Nanobody variants against the Yersiniaceae Tat proofreading chaperone DmsD

Target, DmsD: MSAESISLTGKVLGATLFYPPGTEEVQPLVALLKANEWMSQWPFASEEAKNQARQMFSQIDAAPENLDDAYQRLFVGPYALPAPPWGSVYLDKESVVFGDSTLALRQWMRENGIEPHLAQAEPEDHIGLLLMMSAWLAENSPSLLDDFLTLHVLPWAGRYFELLIQRAEHPFYLGVALLAGSTLQGWKQQRGLQTPVVDLYF

Starting nanobody (VHH), numbered sequentially along the chain: EVQLVESGGGLVQPGGSLRLSCAASGFTFSLYTDSWVRQAPGKGLEWIGRIFDNGLTNYNPSLKSLVTISRDNSKNTLYLQMNSLRAEDTATYYCARTDILSPGETYWGQGTTVTVSS

Computed backbone of the complex, before any changes:
């Protein structure tokens, strides 16, 4: 149950945070989340978080900002992003892209024989990539999953989702942030993990 | 004082190629993200792509096959290579630089105009 459940939730949430919403990767996921059937089948999030997310997803079509513009504002630029999606922004003292924590992730991947095969044009510590990597590890190298989550995701992702909830404004990304934050907490609890105590710089 | 200056625009025939340049000067920070953005007459801004400090690029999917962004750090110059140009690529092209250490600070060039016409 847990490996398949982590794989499913990581793929869905990772794709919605990584790919533009008009793409083939995300269009069906937007439709899925707007429907109500996922509510009873989503294994990790609290009922409160699922209800809040459903309420947000029901408002997508009424939003004054279109979904592609929200993606551009939240993940792309050219303006500074309200909640930058890269781990090094939170974990490294100067709030930089490609910081020491990015290099640590690259080293961890090399040491464990992992090469990303996604068509990636983003730093490796992008939250969407990390969630999809969690899904891949759950299916393909589950013995590495706990170490990956503890070292590279849990130290900062909670703060990321807190900021995204606060600053997304668009109901799709607000709903995704609510759902993802609670889902990740559920992953942590199910696997008995502890979030390392670290200073955050963003 | 920081400055971005685009150049290389002009008239080009359909099917042609053009390389735009963006010369950066006066910046004291070392960590930034550079972007190209364009605006066709009467339209809104359209993001073309960005390049990170390490040379990693990503692109607007609708333009990905037509454009390449690169940078020459020794010249502090950003480039946009455009191929197989069409009339709809007629626009003013801007470069932008975002200071990652000062959130909300984005610096813009004044733009260079490309006209694709027979």
């Amino acid at each position: 149950m847990s490996a398949e459940s982590i794989s499913l939730t990581g793929k869905v949430l990772g794709a919605t945070l990584f790919y533009p919403p008009g793409t083939e990767e995300v269009q069906p996921l937007v439709a899925l989340l707007k429907a109500n059937e996922w509510m009873s089948q989503w294994p990790f999030a609290s009922e409160e978080a699922k209800n809040q997310a459903r309420q947000m997803f029901s408002q997508i079509d009424a939003a004054p900002e279109n979904l592609d513009d929200a993606y551009q504002r939240l993940f792309v630029g050219p303006y500074a992003l309200p909640a930058p999606p890269w781990g090094s922004v939170y974990l490294d003292k100067e709030s930089v892209v490609f910081g020491d924590s990015t290099l640590a992730l690259r080293q961890w991947m090399r040491e464990n024989g992992i090469e990303p095969h996604l068509a990636q044009a983003e730093p490796e510590d992008h939250i969407g990539l990390l969630l999809m990597m969690s899904a891949w590890l759950a299916e393909n190298s589950p013995s590495l999953l706990d170490d990956f989550l503890t070292l590279h995701v849990l130290p900062w992702a909670g703060r990321y989702f807190e900021l995204l909830i606060q600053r997304a404004e668009h109901p799709f990304y607000l709903g995704v942030a609510l759902l993802a934050g609670s889902t990740l907490q559920g992953w942590k609890q199910q696997r008995g993990l502890q979030t390392p105590v670290v200073d955050l710089y963003f | 004082e920081v400055q971005l200056v685009e150049s290389g625009g002009g008239l080009v025939q359909p099917g042609g190629s053009l390389r735009l340049s963006c010369a950066a000067s006066g910046f004291t920070f070392s960590l930034y993200t550079d972007s190209w953005v364009r605006q066709a007459p009467g339209k809104g801004l359209e993001w073309i792509g960005r390049i990170f400090d390490n040379g990693l690029t990503n692109y607007n999917p609708s333009l990905k096959s037509l454009v390449t962004i690169s940078r020459d750090n020794s010249k502090n110059t950003l480039y946009l290579q455009m191929n197989s140009l069409r009339a709809e690529d007629t626009a003013t092209y801007y470069c932008a630089r975002t200071d990652i250490l000062s959130p909300g600070e984005t610096y813009w060039g004044q733009g260079t105009t490309v006209t694709v016409s027979s």

All structures and binding effects described here were predicted by a model, and none was measured experimentally.

1. The substitution T33→F in the binder's CDR1 greatly improved predicted binding over the starting design. T33 had made no steady contact, whereas the phenylalanine lay against target G77, L81 and W86. Binder S35 also gained contact with target P78, and binder I100 with target P84. The ring probably filled a nonpolar space that threonine was too small to occupy. This design became the reference.

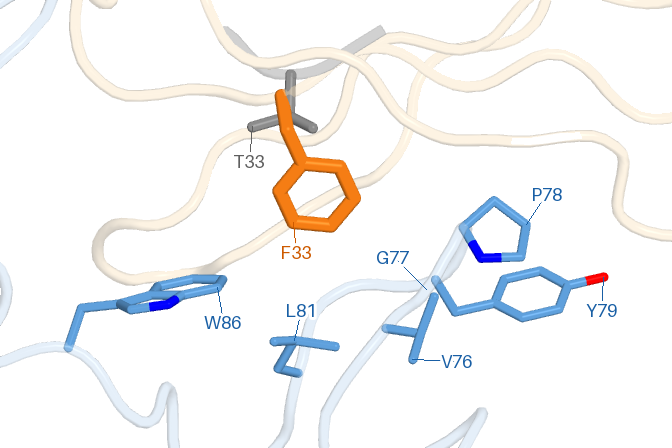
T33→F, with the old side chain in gray, the new one in orange, and target residues including G77, L81 and W86 in blue. In every panel, a dashed line is a polar contact in that particular model; the text follows the consensus of the predictions, so the two can differ.

2. With L56→F in CDR2, computed binding went down sharply. The ring kept the leucine's contacts with target A121, E122 and P123 and added F98 and Q120, but binder F52 lost contact with target P123. The extra bulk may have disturbed neighboring packing, at a cost the new contacts did not repay. L56 was retained.

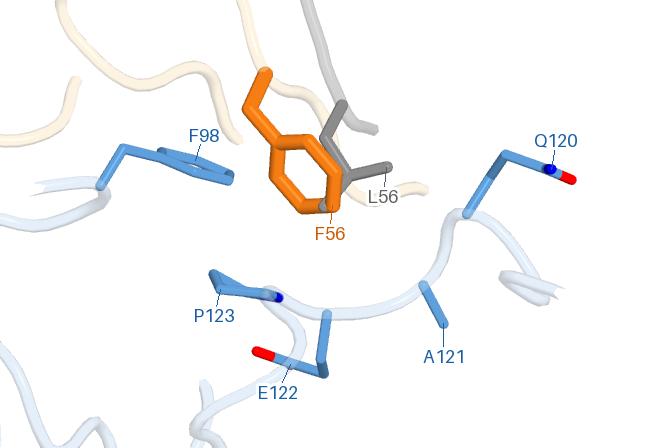
L56→F beside target F98 and Q120 to P123.

3. R50→K in CDR2 weakened the modelled interaction. Lysine preserved the hydrogen bonds to the backbone of target F75 and V76, but not the salt bridge to target E122. Binder N58 switched its hydrogen bond from the target A121 backbone to E122, and binder S35 lost contact with target P78. Arginine's broad guanidinium group seemed better able to reach backbone and carboxylate at once, and the reference kept it.

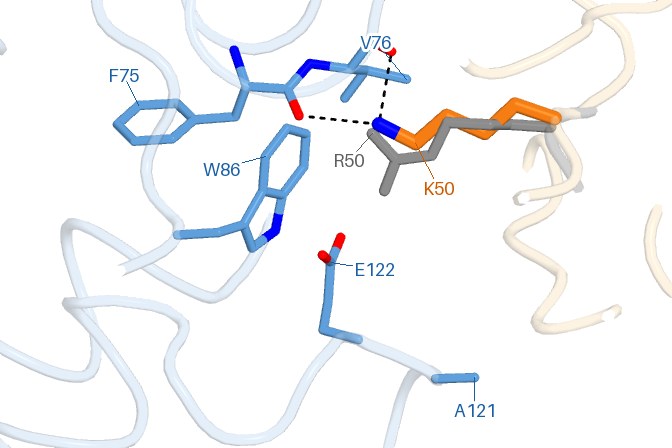
R50→K with target F75, V76 and E122.

4. Predicted binding was greatly reduced by N54→Y in CDR2. Asparagine had rested against target F98, and tyrosine touched V97 as well. Binder L101 gained contact with target F202, while binder F52 lost target P123. As in design 2, an added ring may have crowded CDR2. The substitution was dropped.

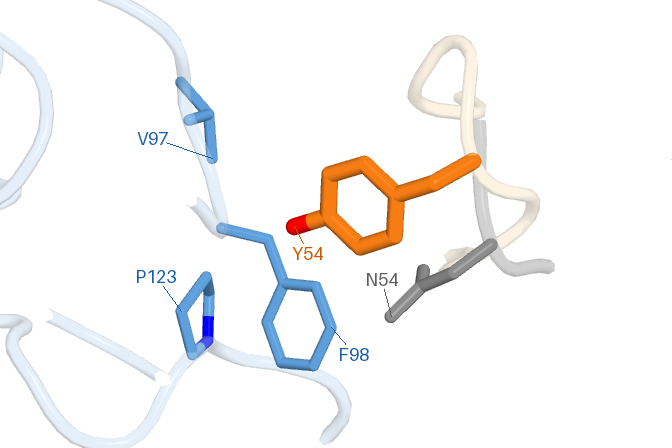
N54→Y near target V97, F98 and P123.

5. N54→R, at the same position, lowered computed binding. Arginine maintained the contact with target F98, and binder L101 again reached target F202, but the new positive charge sat close to target R106. Repulsion was a plausible cause, although the result with uncharged tyrosine suggested that size also mattered here. N54 stayed.

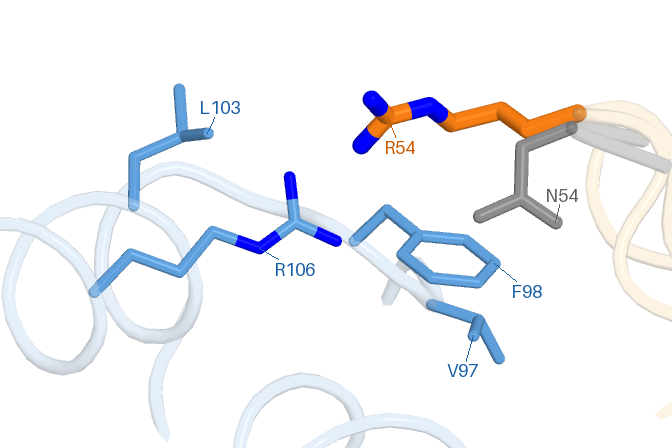
N54→R near target F98, L103 and R106.

6. Combining S30→L in CDR1 with F52→V in CDR2 made the modelled interaction much weaker. In the reference, S30 had only grazed target E94, S95 and V96, while F52 had lain against target W86 and P123. The variant could not be placed reliably on the target, so its contacts were unknown. Losing the aromatic ring may have removed important packing, but neither substitution was tested alone. Both were discarded.

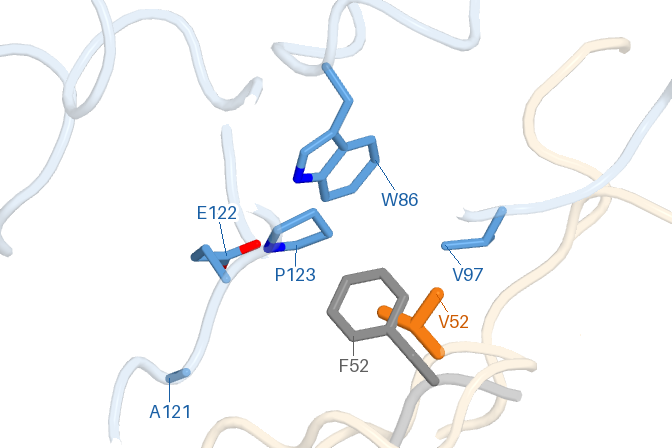
F52→V with target W86, V97 and P123.

7. Computed binding fell steeply with T98→M in CDR3. Methionine still touched target A80, but the threonine's hydrogen bond to the backbone of target P78 was gone. The site appeared to favor a short side chain with a hydroxyl, which a long thioether could not replace. The reference kept T98.

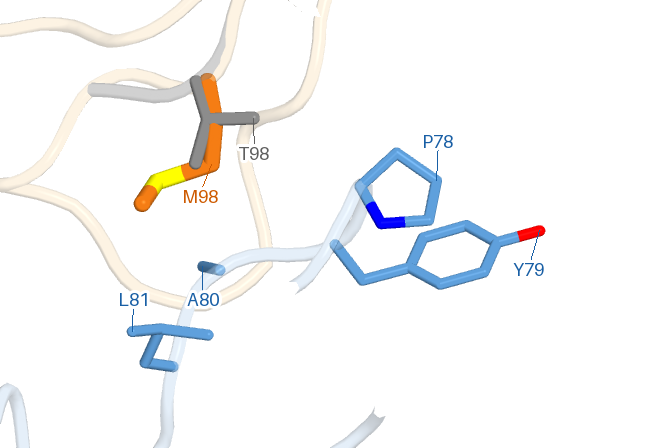
T98→M alongside target P78 to L81.

8. L31→N in CDR1 improved predicted binding. Leucine had made only marginal contact with target V89, S95 and V96, whereas asparagine formed hydrogen bonds to the backbone of target E94, S95 and V97. Elsewhere, binder N58 exchanged its hydrogen bond to target A121 for one to E122, and binder I100 lost target P84. An amide, which can both donate and accept hydrogen bonds, probably suited this loop's accessible backbone better than a hydrocarbon did. The design, carrying F33 and N31, became the reference.

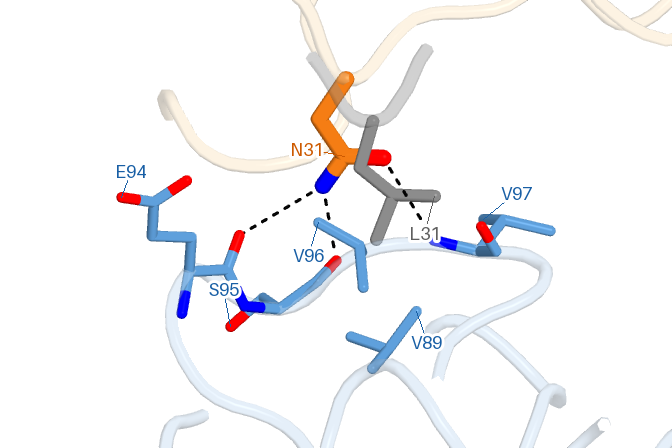
L31→N beside target V89 and E94 to V97.

9. F33→E in CDR1 together with N54→D in CDR2 greatly reduced predicted binding. F33 had been seated against target G77, P78, L81 and W86, and N54 against target F98. The variant gave no dependable bound arrangement to compare with these contacts. Placing carboxylates against such nonpolar surfaces was probably costly, though the effects of the two substitutions could not be separated. Neither was carried forward.

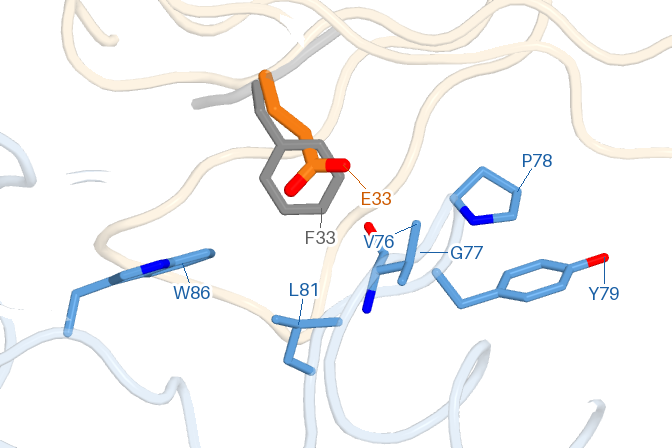
F33→E, with the variant laid onto the reference's pose, among target G77, P78, L81 and W86.

10. The modelled interaction became weaker with L56→Y. In this reference, leucine contacted target F98, A121, E122 and P123, of which tyrosine kept only F98 and E122. Binder N31 lost its hydrogen bond to the target V97 backbone, and binder F52 again lost target P123. The parallel with L56→F suggested that aromatic rings fitted this position poorly. L56 remained.

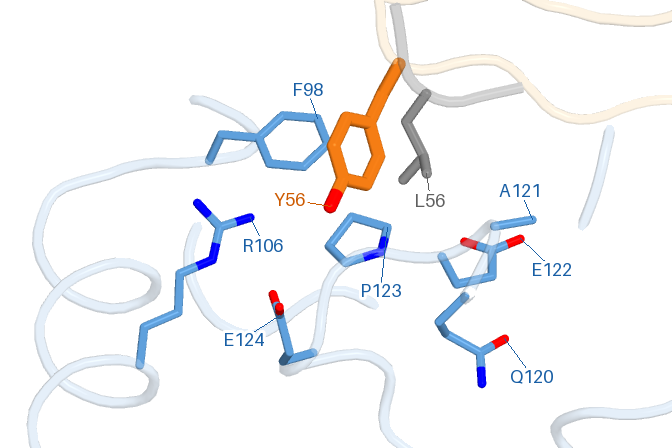
L56→Y with target F98, R106 and Q120 to E124.

11. G104→Y in CDR3 caused a large drop in computed binding. Glycine had lightly brushed target A80, and tyrosine did no more than brush A80 and R167. Binder F33 lost target P78, binder I100 gained target V89, and the hydrogen bond from binder N58 moved from target E122 to the A121 backbone. These shifts did not clearly explain so large a loss. CDR3 may have needed a backbone conformation that glycine adopts more easily, and G104 was kept.

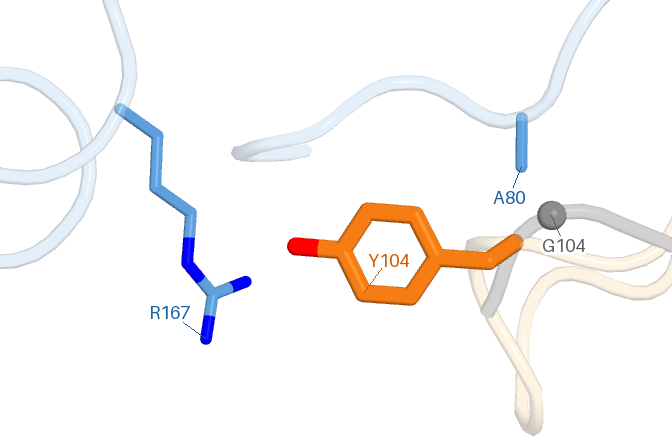
G104→Y near target A80 and R167.

12. Predicted binding was essentially unchanged by L56→I. Isoleucine held the contacts with target F98, A121 and E122 and gave up the one with P123. An aliphatic side chain of the same size apparently served about as well despite its different branching. The reference stayed as it was.

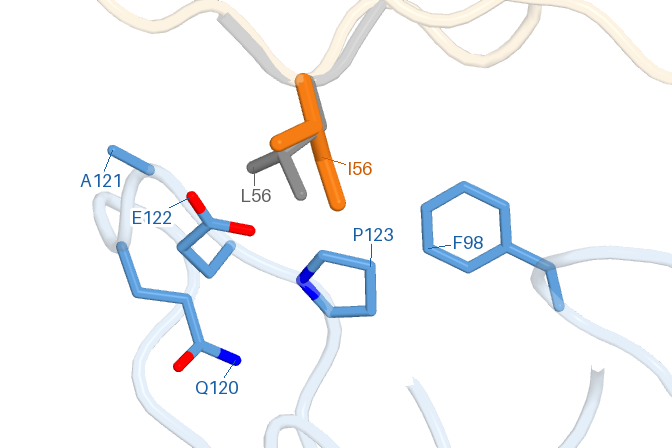
L56→I against target F98 and Q120 to P123.

13. S35→D in CDR1 weakened the modelled interaction substantially. Both serine and aspartate touched target P78, so the contacts alone did not account for the result. One possibility was the cost of stripping water from a charged group beside a nonpolar proline ring. S35 was retained.

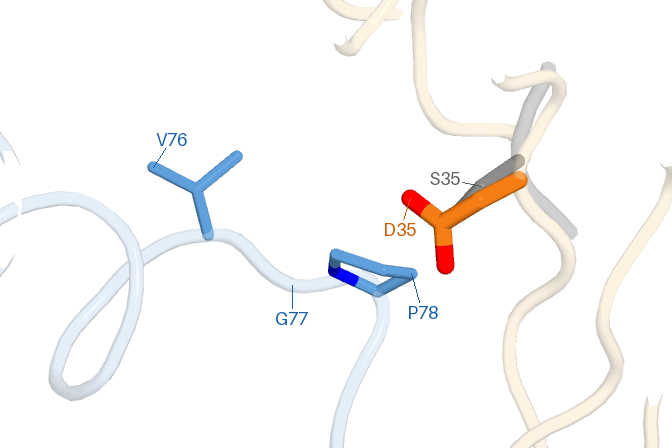
S35→D next to target V76, G77 and P78.

14. With L56→V, computed binding stayed about level. The shorter valine still reached target F98 and A121 but no longer E122 or P123, which suggested that the latter contacts were dispensable at this position. The reference kept leucine.

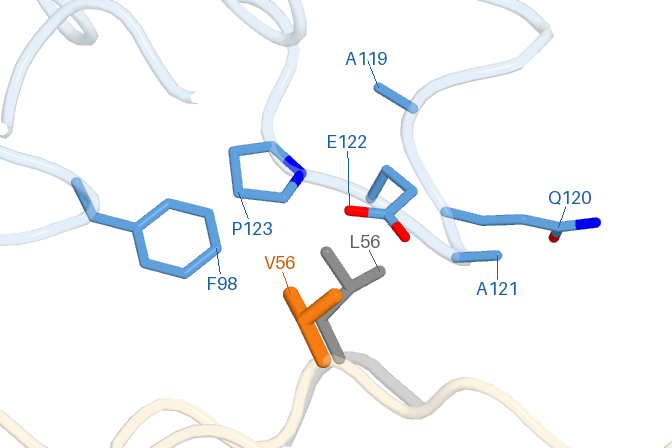
L56→V with target F98 and A119 to P123.

15. L56→D reduced predicted binding. The leucine's packing against target F98, A121, E122 and P123 gave way to a faint contact with F98 alone. Since the similarly small valine had been tolerated, the likelier cause was a charged group poorly suited to a largely nonpolar patch that also held an acidic residue. The substitution was not kept.

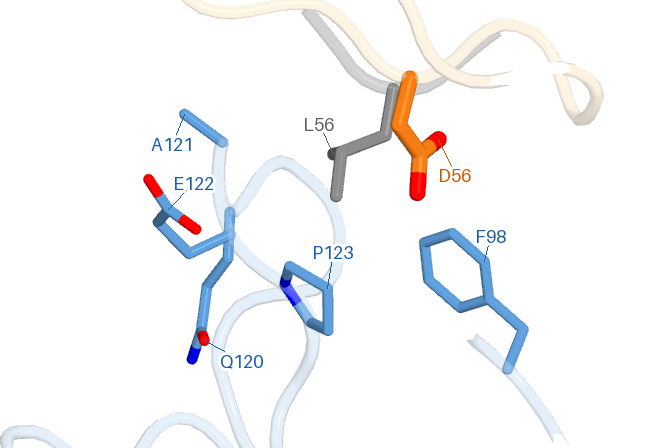
L56→D near target F98, A121, E122 and P123.

16. Computed binding went up when N31→S in CDR1 was paired with T106→V in CDR3. Serine kept the hydrogen bond to the target S95 backbone, lost those to E94 and V97, and rested against V96, while neighboring binder S30 gained a hydrogen bond to target E94. Valine replaced the threonine's hydrogen bond to the target P78 backbone with nonpolar contact to that residue, and still touched target Y79. Binder N58 shifted its hydrogen bond from target E122 to the A121 backbone, binder I100 regained target P84, and binder S35 lost target P78. The gain could have come from the rearranged CDR1 hydrogen bonds, the valine's packing or both, as neither substitution was isolated. Both were carried forward.

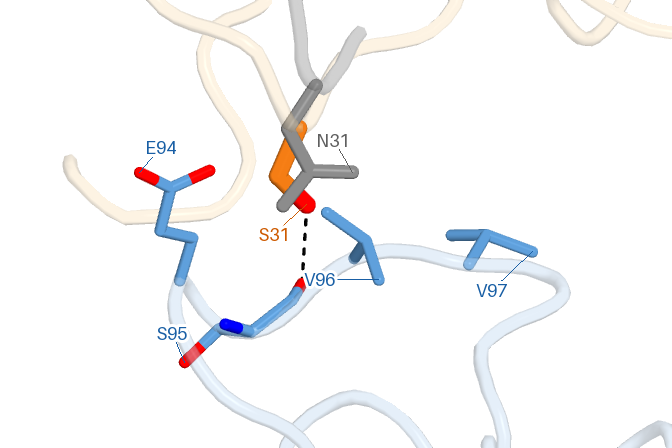
N31→S beside target E94 to V97.

Design 16 ranked highest overall. It differed from the starting design by L31→S, T33→F and T106→V, its predicted binding was much stronger, and its interface was modelled with confidence.

Final sequence: EVQLVESGGGLVQPGGSLRLSCAASGFTFSSYFDSWVRQAPGKGLEWIGRIFDNGLTNYNPSLKSLVTISRDNSKNTLYLQMNSLRAEDTATYYCARTDILSPGEVYWGQGTTVTVSS

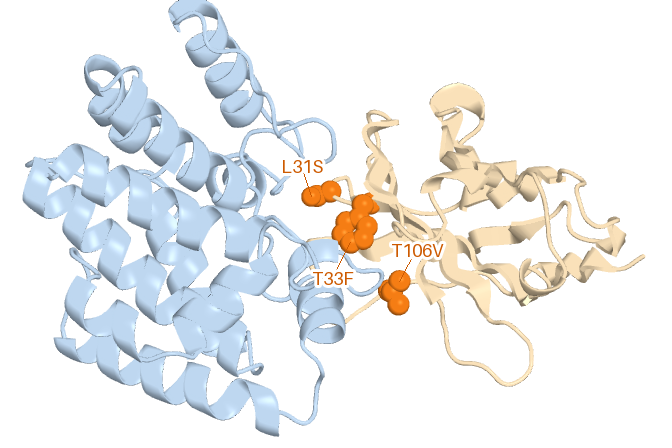
The whole final complex, with the target in pale blue, the binder in pale orange and the side chains that differ from the start as orange spheres.

The predictions favored a binder that covered target V76 to A80 and W86 with nonpolar side chains. Phenylalanine at binder position 33 gave the largest gain from a single substitution, and was joined on this surface by F52, V106 and framework residues V37, W47 and W108. The favored polar anchors were arginine at binder position 50, linking the target F75 and V76 backbone to E122, and threonine at 98, bonded to the target P78 backbone. Binder position 31 did best with a small polar side chain facing the backbone around target S95, and position 56 with leucine, isoleucine or valine against target F98 and A121.

On the binder, the predictions disfavored aromatic rings or aspartate at 56, tyrosine or arginine at 54, lysine at 50, methionine at 98, aspartate at 35 and tyrosine in place of G104. They also disfavored the paired substitutions that removed F33 or F52. Added bulk helped at position 33, where there appeared to be room for it, while compact side chains fared better at 54, 56, 98 and 104.